Student: A valine on a surface loop stands out at this site on the target, a YjgF-like protein.

The target sequence is: MSLSFVSTPDAPAAVGPYNQAVKVGNLLFASGSLGIDPATGKLVDGGLEAQTKQALRNLKTIIEAGGATIDKVVKTTVFLADMNDFATMNAIYSEFFGGHKPARSAVQVARLPLDGRFEIECIVSLA

The starting minibinder is: SKLAKEMDKKLGGMSSKEIKAYYEKNFDKSLEYAEVYGERHGVSGEYLLSAHMTVLEEPERFKQSSPAIQEALRRINKNLGRR

The predicted pose of the binder on its target:
Amino acid sequence: MSLSFVSTPDAPAAVGPYNQAVKVGNLLFASGSLGIDPATGKLVDGGLEAQTKQALRNLKTIIEAGGATIDKVVKTTVFLADMNDFATMNAIYSEFFGGHKPARSAVQVARLPLDGRFEIECIVSLA
Amino acid sequence: SKLAKEMDKKLGGMSSKEIKAYYEKNFDKSLEYAEVYGERHGVSGEYLLSAHMTVLEEPERFKQSSPAIQEALRRINKNLGRR
């Protein structure tokens, strides 16, 4: 199976040795999204809550640029700077996916890029 | 800024490979340099440094950056004698 790559100017540009997403077969693998304003490359103001909303917006943009929709997300991995933020994150995450419930891991990490509060990656079905 | 003028002079005339190597070897100073341009253009200096390193390696990725990042990159390249 050949690889194809997702690139959209409406999400934060890939600024390293990676792509916004990679497609292979009937799957799309989205790189981790942070709460970065695509226009400026800055983390949005407003802490965990604002960063979660922006990161999910960025993720949705990448998924749609890849020709998929968020109701086809099969697995997410959530990275938190502080697990005490889980309830606030979880409420925003739940609203974002509506009734859709992907498989999920949620973990606390030592540090995220740009000292962000939230990062999410996902795998999406193209079928 | 005195740092930006010093760095413009130091990096001016270097190839893309040499500039990228300099950024990698001198990360803290290069970040300070990128932060000067970031402040001027309303963009993250840390993000801008990563973007410049990316386009130095893969020039075609320039168009993947936002308009504000593209403008900041154009200004850096102009001050380095690059087009």
């Amino acid at each position: 199976m050949s690889l194809s790559f997702v690139s959209t100017p409406d999400a934060p540009a890939a600024v390293g040795p990676y792509n916004q997403a990679v497609k292979v077969g009937n799957l799309l693998f989205a790189s981790g999204s942070l709460g970065i304003d695509p226009a400026t490359g800055k983390l949005v103001d407003g802490g965990l809550e604002a960063q979660t909303k922006q990161a999910l917006r960025n993720l949705k943009t990448i998924i749609e640029a890849g020709g998929a929709t968020i109701d086809k997300v099969v697995k997410t991995t959530v990275f938190l700077a502080d697990m005490n933020d889980f309830a606030t994150m979880n409420a925003i995450y739940s609203e974002f996916f509506g009734g859709h419930k992907p498989a999920r891991s949620a973990v606390q990490v030592a540090r995220l890029p740009l000292d962000g509060r939230f990062e999410i990656e996902c795998i999406v079905s193209l079928a | 800024s005195k740092l930006a003028k010093e760095m413009d002079k130091k990096l001016g005339g270097m190839s893309s490979k040499e500039i990228k190597a300099y950024y990698e070897k001198n990360f803290d100073k290069s970040l300070e340099y990128a932060e000067v341009y970031g402040e001027r253009h309303g963009v993250s200096g840390e993000y801008l440094l990563s973007a410049h390193m990316t386009v130095l390696e893969e020039p075609e990725r320039f168009k993947q950056s936002s308009p504000a990042i593209q403008e900041a990159l154009r200004r850096i390249n102009k001050n380095l004698g690059r087009r």

How do they meet?

Tutor: That valine is target Val15, and binder Tyr47, Ser50 and Thr54 gather around it from helix 4. Binder Val43, Ser44 and Ser66 meet a second target loop, from Ala39 to Lys42. These structures, and every verdict on whether a mutation helps, hurts or preserves binding, are computed rather than measured. Each step is compared with the baseline, the best design so far.

Student: Can you help me understand how A68L affects recognition of the target?

Tutor: Predicted recognition improves greatly. Ala68, in binder helix 6, only brushes target Ala39, whereas leucine also reaches Thr40. The contacts remain light, but the larger nonpolar side chain may cover those residues' methyl groups better. Leu68 joins the baseline.

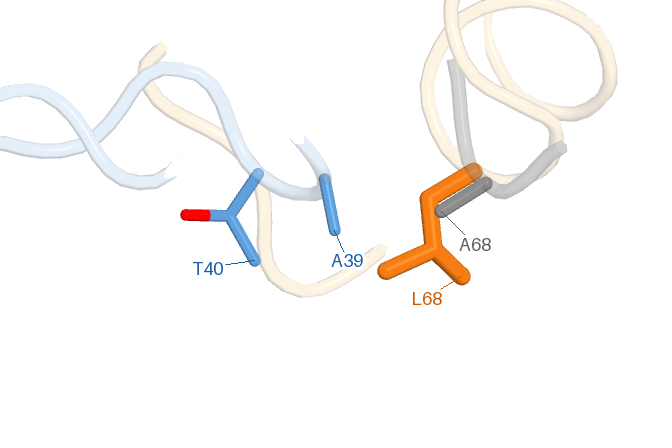
A68L beside target Ala39 and Thr40, with the old side chain gray, the new one orange and target residues blue. The close-ups each come from a single predicted structure, whose polar contacts are dashed; some don't hold up in repeat predictions, and the text doesn't count them.

Student: Would you class binding after I69A as increased, decreased or unchanged?

Tutor: Sharply decreased, by prediction. Binder Ile69, also in helix 6, just grazes target Ala39 and Thr40, yet with alanine no reliable bound arrangement emerges. Such light contacts hardly explain the loss; isoleucine may also support the binder's own packing.

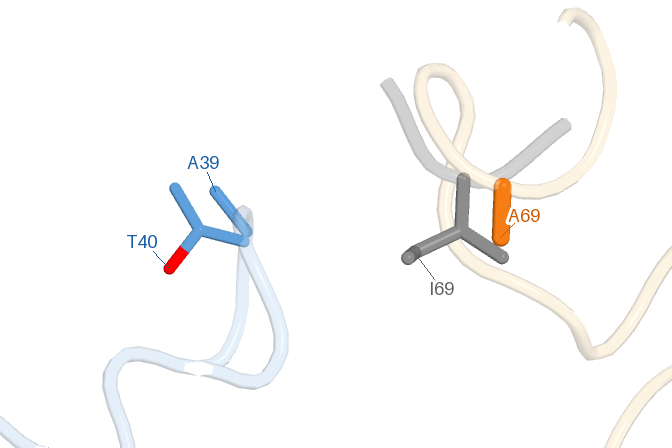
I69A with target Ala39 and Thr40.

Student: After I69S, does the binder hold the target more or less avidly?

Tutor: Far less avidly, the model suggests. Isoleucine's light touch on the same target pair again gives way to an uncertain placement. Both replacements are small, one nonpolar and one polar, so lost hydrophobic bulk is a plausible common cause. Ile69 stays.

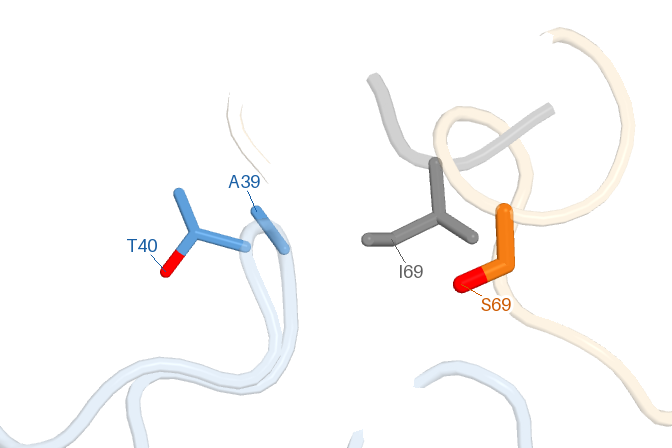
I69S with target Ala39 and Thr40.

Student: Suppose I introduce G42I. What happens to binding?

Tutor: Predicted binding falls steeply. Binder Gly42 sits in a loop, skimming target Thr40 and Lys42, and the isoleucine variant cannot be placed with confidence. Glycine permits backbone angles that a branched residue resists, so the loop may lose its shape. Gly42 is kept.

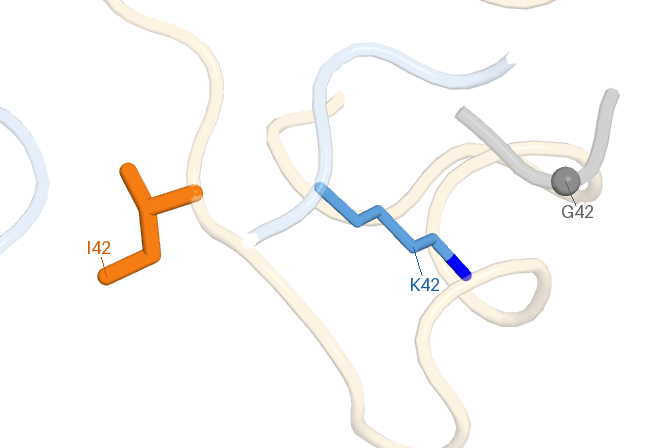
G42I laid onto the baseline pose, near target Lys42.

Student: What does Y47N do to recognition?

Tutor: Recognition is predicted to suffer badly. Binder Tyr47 hydrogen-bonds to the backbone of target Ala13 and rests against Val15, Ile36 and Gly41, bridging both loops. With asparagine there is no convincing complex. It is probably too short for that bond and cannot replace the ring's broad surface, so tyrosine remains.

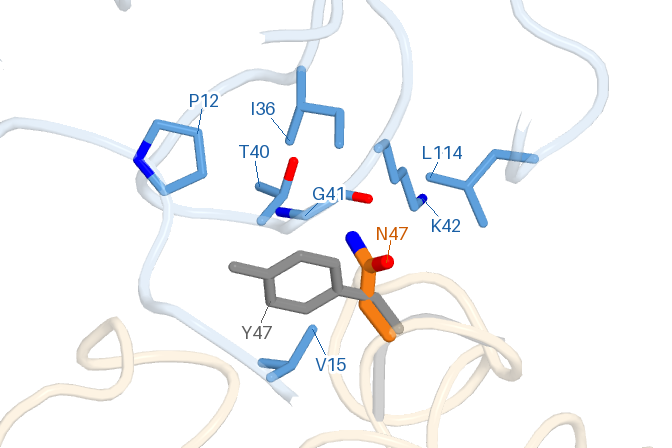
Y47N laid onto the baseline pose, among target Pro12, Val15, Ile36, Thr40, Gly41, Lys42 and Leu114.

Student: Is binding increased, decreased or unchanged with S30A?

Tutor: Essentially unchanged in the prediction. Position 30 lies in binder helix 3, where neither serine nor alanine keeps any consistent contact with the target. Losing the hydroxyl seems to matter little, and the baseline retains serine.

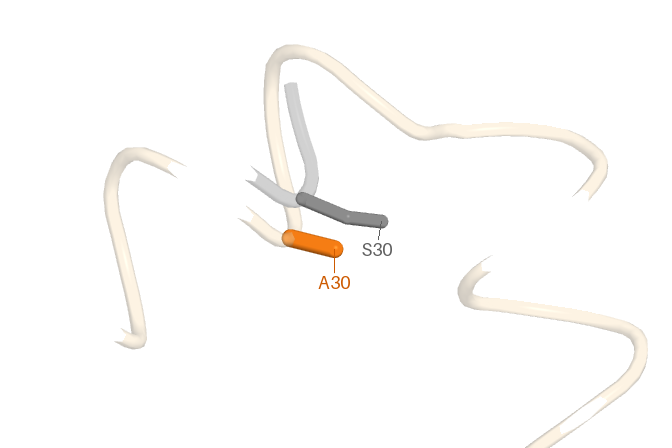
S30A, with no target residue close enough to be drawn.

Student: Does L68D make binding more or less avid?

Tutor: Much less avid, as modelled. Binder Leu68 lightly meets target Ala39 and Thr40, while aspartate leaves the binding geometry unresolved. A charged group is probably costly to shield from water where alanine is tolerated and leucine favored. Leu68 stays.

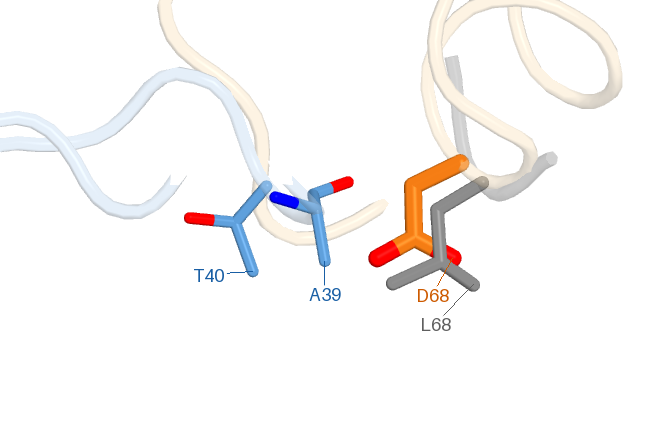
L68D with target Ala39 and Thr40.

Student: If I make T54N, what happens to binding?

Tutor: Computed binding decreases. In the baseline, binder Thr54 lies against target Val15 and hydrogen-bonds to the backbone of Val15 and Gly16. Asparagine still touches Val15 but bonds to the Ala14 backbone instead. Threonine's shorter reach seems better matched to this loop, and it is retained.

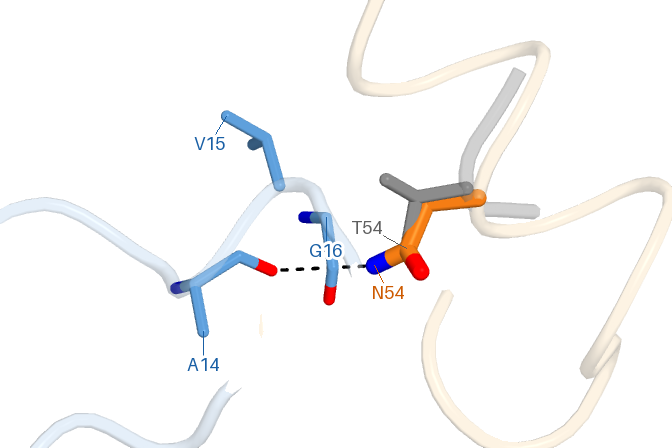
T54N with target Ala14, Val15 and Gly16.

Student: How well is the target recognised after V43N?

Tutor: Far more poorly, the prediction says. Val43, in a binder loop, nestles against target Thr40; with asparagine, no dependable pose appears. The two side chains are similar in size, which suggests that valine's nonpolar, branched shape matters. Valine stays.

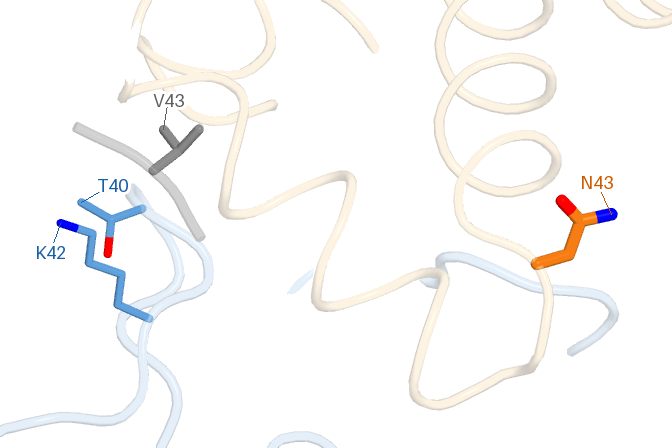
V43N laid onto the baseline pose, near target Thr40 and Lys42.

Student: How would you classify the effect of E46Q?

Tutor: Predicted binding is about unchanged. Glu46, in binder helix 4, leans on target Leu114, and glutamine does likewise. The contact probably uses the carbon stretch they share, with little need for the charge. The baseline keeps glutamate.

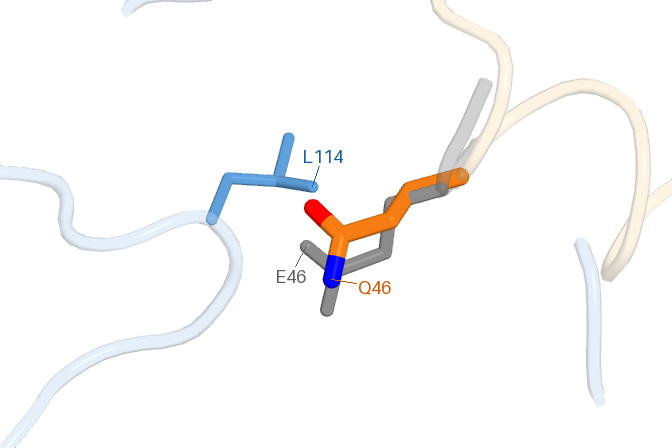
E46Q with target Leu114.

Student: After S50L, does the binder bind more or less avidly?

Tutor: More avidly, by prediction. Serine and leucine at this helix 4 position both contact target Val15, so no new partner appears. Leucine may simply offer valine a more suitable nonpolar surface. Leu50 is carried forward with Leu68.

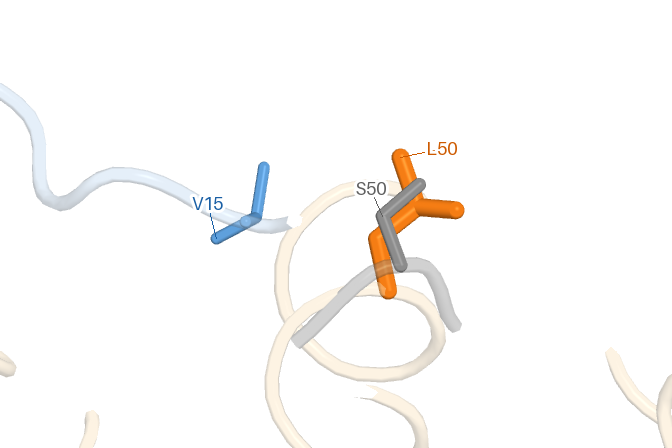
S50L with target Val15.

Student: Say I introduce S44A. What becomes of binding?

Tutor: It is expected to drop a long way. Binder Ser44, in a loop, makes a backbone-to-backbone hydrogen bond with target Thr40 and sits against Gly41 and Lys42. Alanine preserves the bond and the Lys42 contact but loses Gly41. That seems little for so large an effect, so the hydroxyl may also steady the start of helix 4. Serine remains.

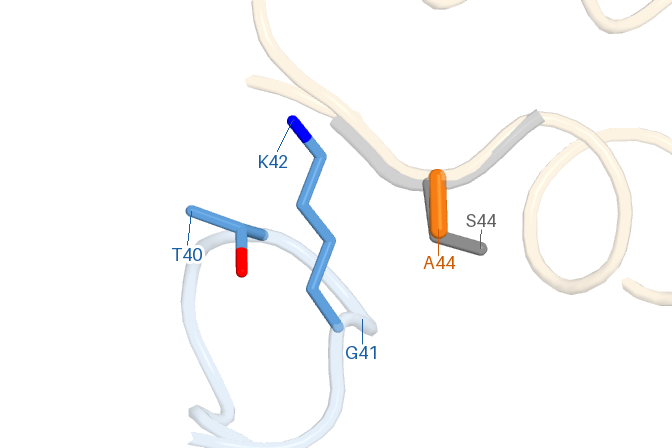
S44A with target Thr40, Gly41 and Lys42.

Student: Could you explain the effect of S65L on recognition?

Tutor: Modelled recognition improves. Ser65, in a binder loop, grazes target Ala13, and leucine extends that light contact to Val15. Binder Tyr47 also regains its contact with target Ile36, which comes and goes between baselines. Extra nonpolar cover near Val15 may explain the gain. Leu65 enters the baseline.

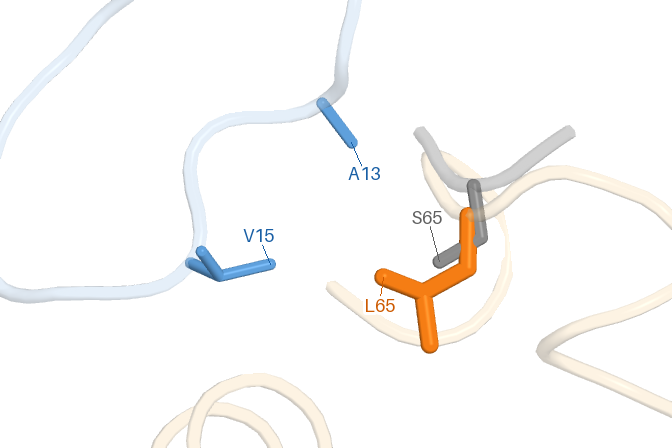
S65L with target Ala13 and Val15.

Student: Does R61F leave binding increased, decreased or unchanged?

Tutor: Decreased, as computed. Arg61, in binder helix 5, hydrogen-bonds to target Asn19 and the backbone of Gly16 and Tyr18. Phenylalanine cannot make those bonds and lies against Ala13, Ala14 and Val15 instead. Elsewhere, binder Gln64 gains a hydrogen bond to target Ser7, while binder Thr54 loses its packing against Val15. The new contacts apparently fail to repay the losses, so arginine stays.

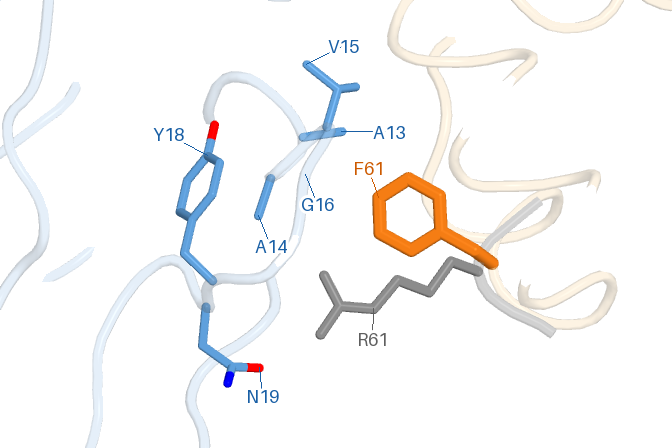
R61F with target Ala13, Ala14, Val15, Gly16, Tyr18 and Asn19.

Student: Is the binder more or less avid with S44M?

Tutor: Far less, according to the prediction. Binder Ser44 fits closely against target Thr40, Gly41 and Lys42, whereas the methionine variant finds no trustworthy placement. Crowding may contribute, but since little alanine also fares badly, the missing hydroxyl is the likelier shared cause. Ser44 is kept.

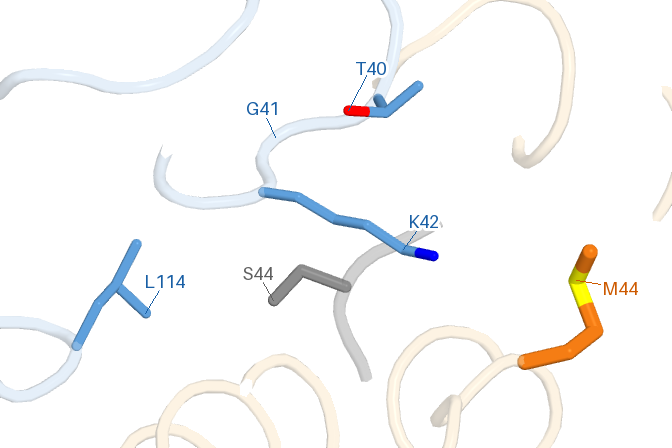
S44M laid onto the baseline pose, near target Thr40, Gly41, Lys42 and Leu114.

Student: What happens to binding if I put serine back with L50S?

Tutor: Predicted binding stays about level, and either residue contacts target Val15. The contacts don't explain why leucine helps at the earlier step yet is dispensable here. Perhaps binder Leu65, now also near Val15, makes it partly redundant. The baseline keeps Leu50.

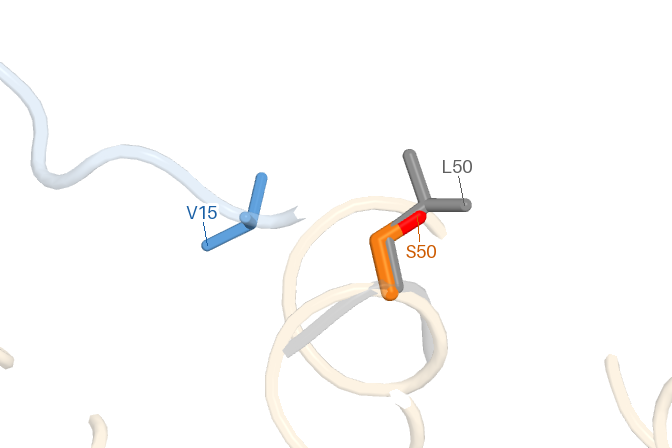
L50S with target Val15.

Student: I wonder how V43Y affects recognition.

Tutor: It suffers greatly in the model. Tyrosine at binder position 43 meets target Thr40 just as valine does, so the contacts alone give no reason. Taken with asparagine, the result suggests a need for something both compact and nonpolar. Val43 stays.

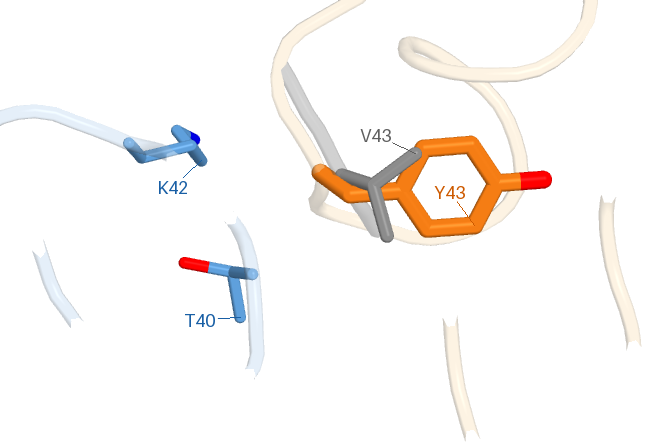
V43Y with target Thr40 and Lys42.

Student: Which design comes out best overall?

Tutor: The one carrying A68L, S50L and S65L. Its interface is confidently modelled, and it is predicted to bind far better than the start.

Its sequence is: SKLAKEMDKKLGGMSSKEIKAYYEKNFDKSLEYAEVYGERHGVSGEYLLLAHMTVLEEPERFKQLSPLIQEALRRINKNLGRR

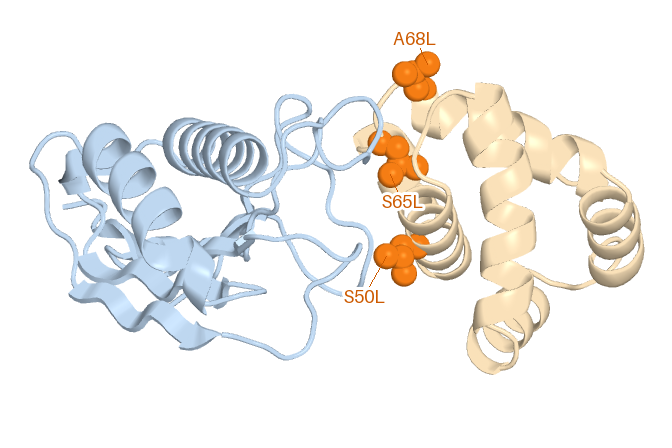
The whole final complex, with the target pale blue, the binder pale orange and side chains that differ from the start as orange spheres.

Student: So what does this target want from a binder?

Tutor: The predictions favor gripping both target loops, with nonpolar cover for their side chains and hydrogen bonds to their backbones. At the Val15 loop, that means binder Tyr47 to bridge across with its ring, and Thr54 and Arg61 to supply well-placed hydrogen bonds. Leucine helps at binder position 65, while its benefit at 50 seems to depend on context.

Around target Ala39 and Thr40, they favor a binder with glycine at 42, compact valine at 43, serine at 44, and larger hydrophobic side chains at 68 and 69. Binder positions 30 and 46 tolerate the mild mutations tried.

They argue against shrinking Tyr47 or Ile69, putting a negative charge at 68, disturbing the binder loop from 42 to 44, or trading the hydrogen bonds of Thr54 and Arg61 for other contacts. Even a residue that only brushes the target can matter greatly to predicted binding.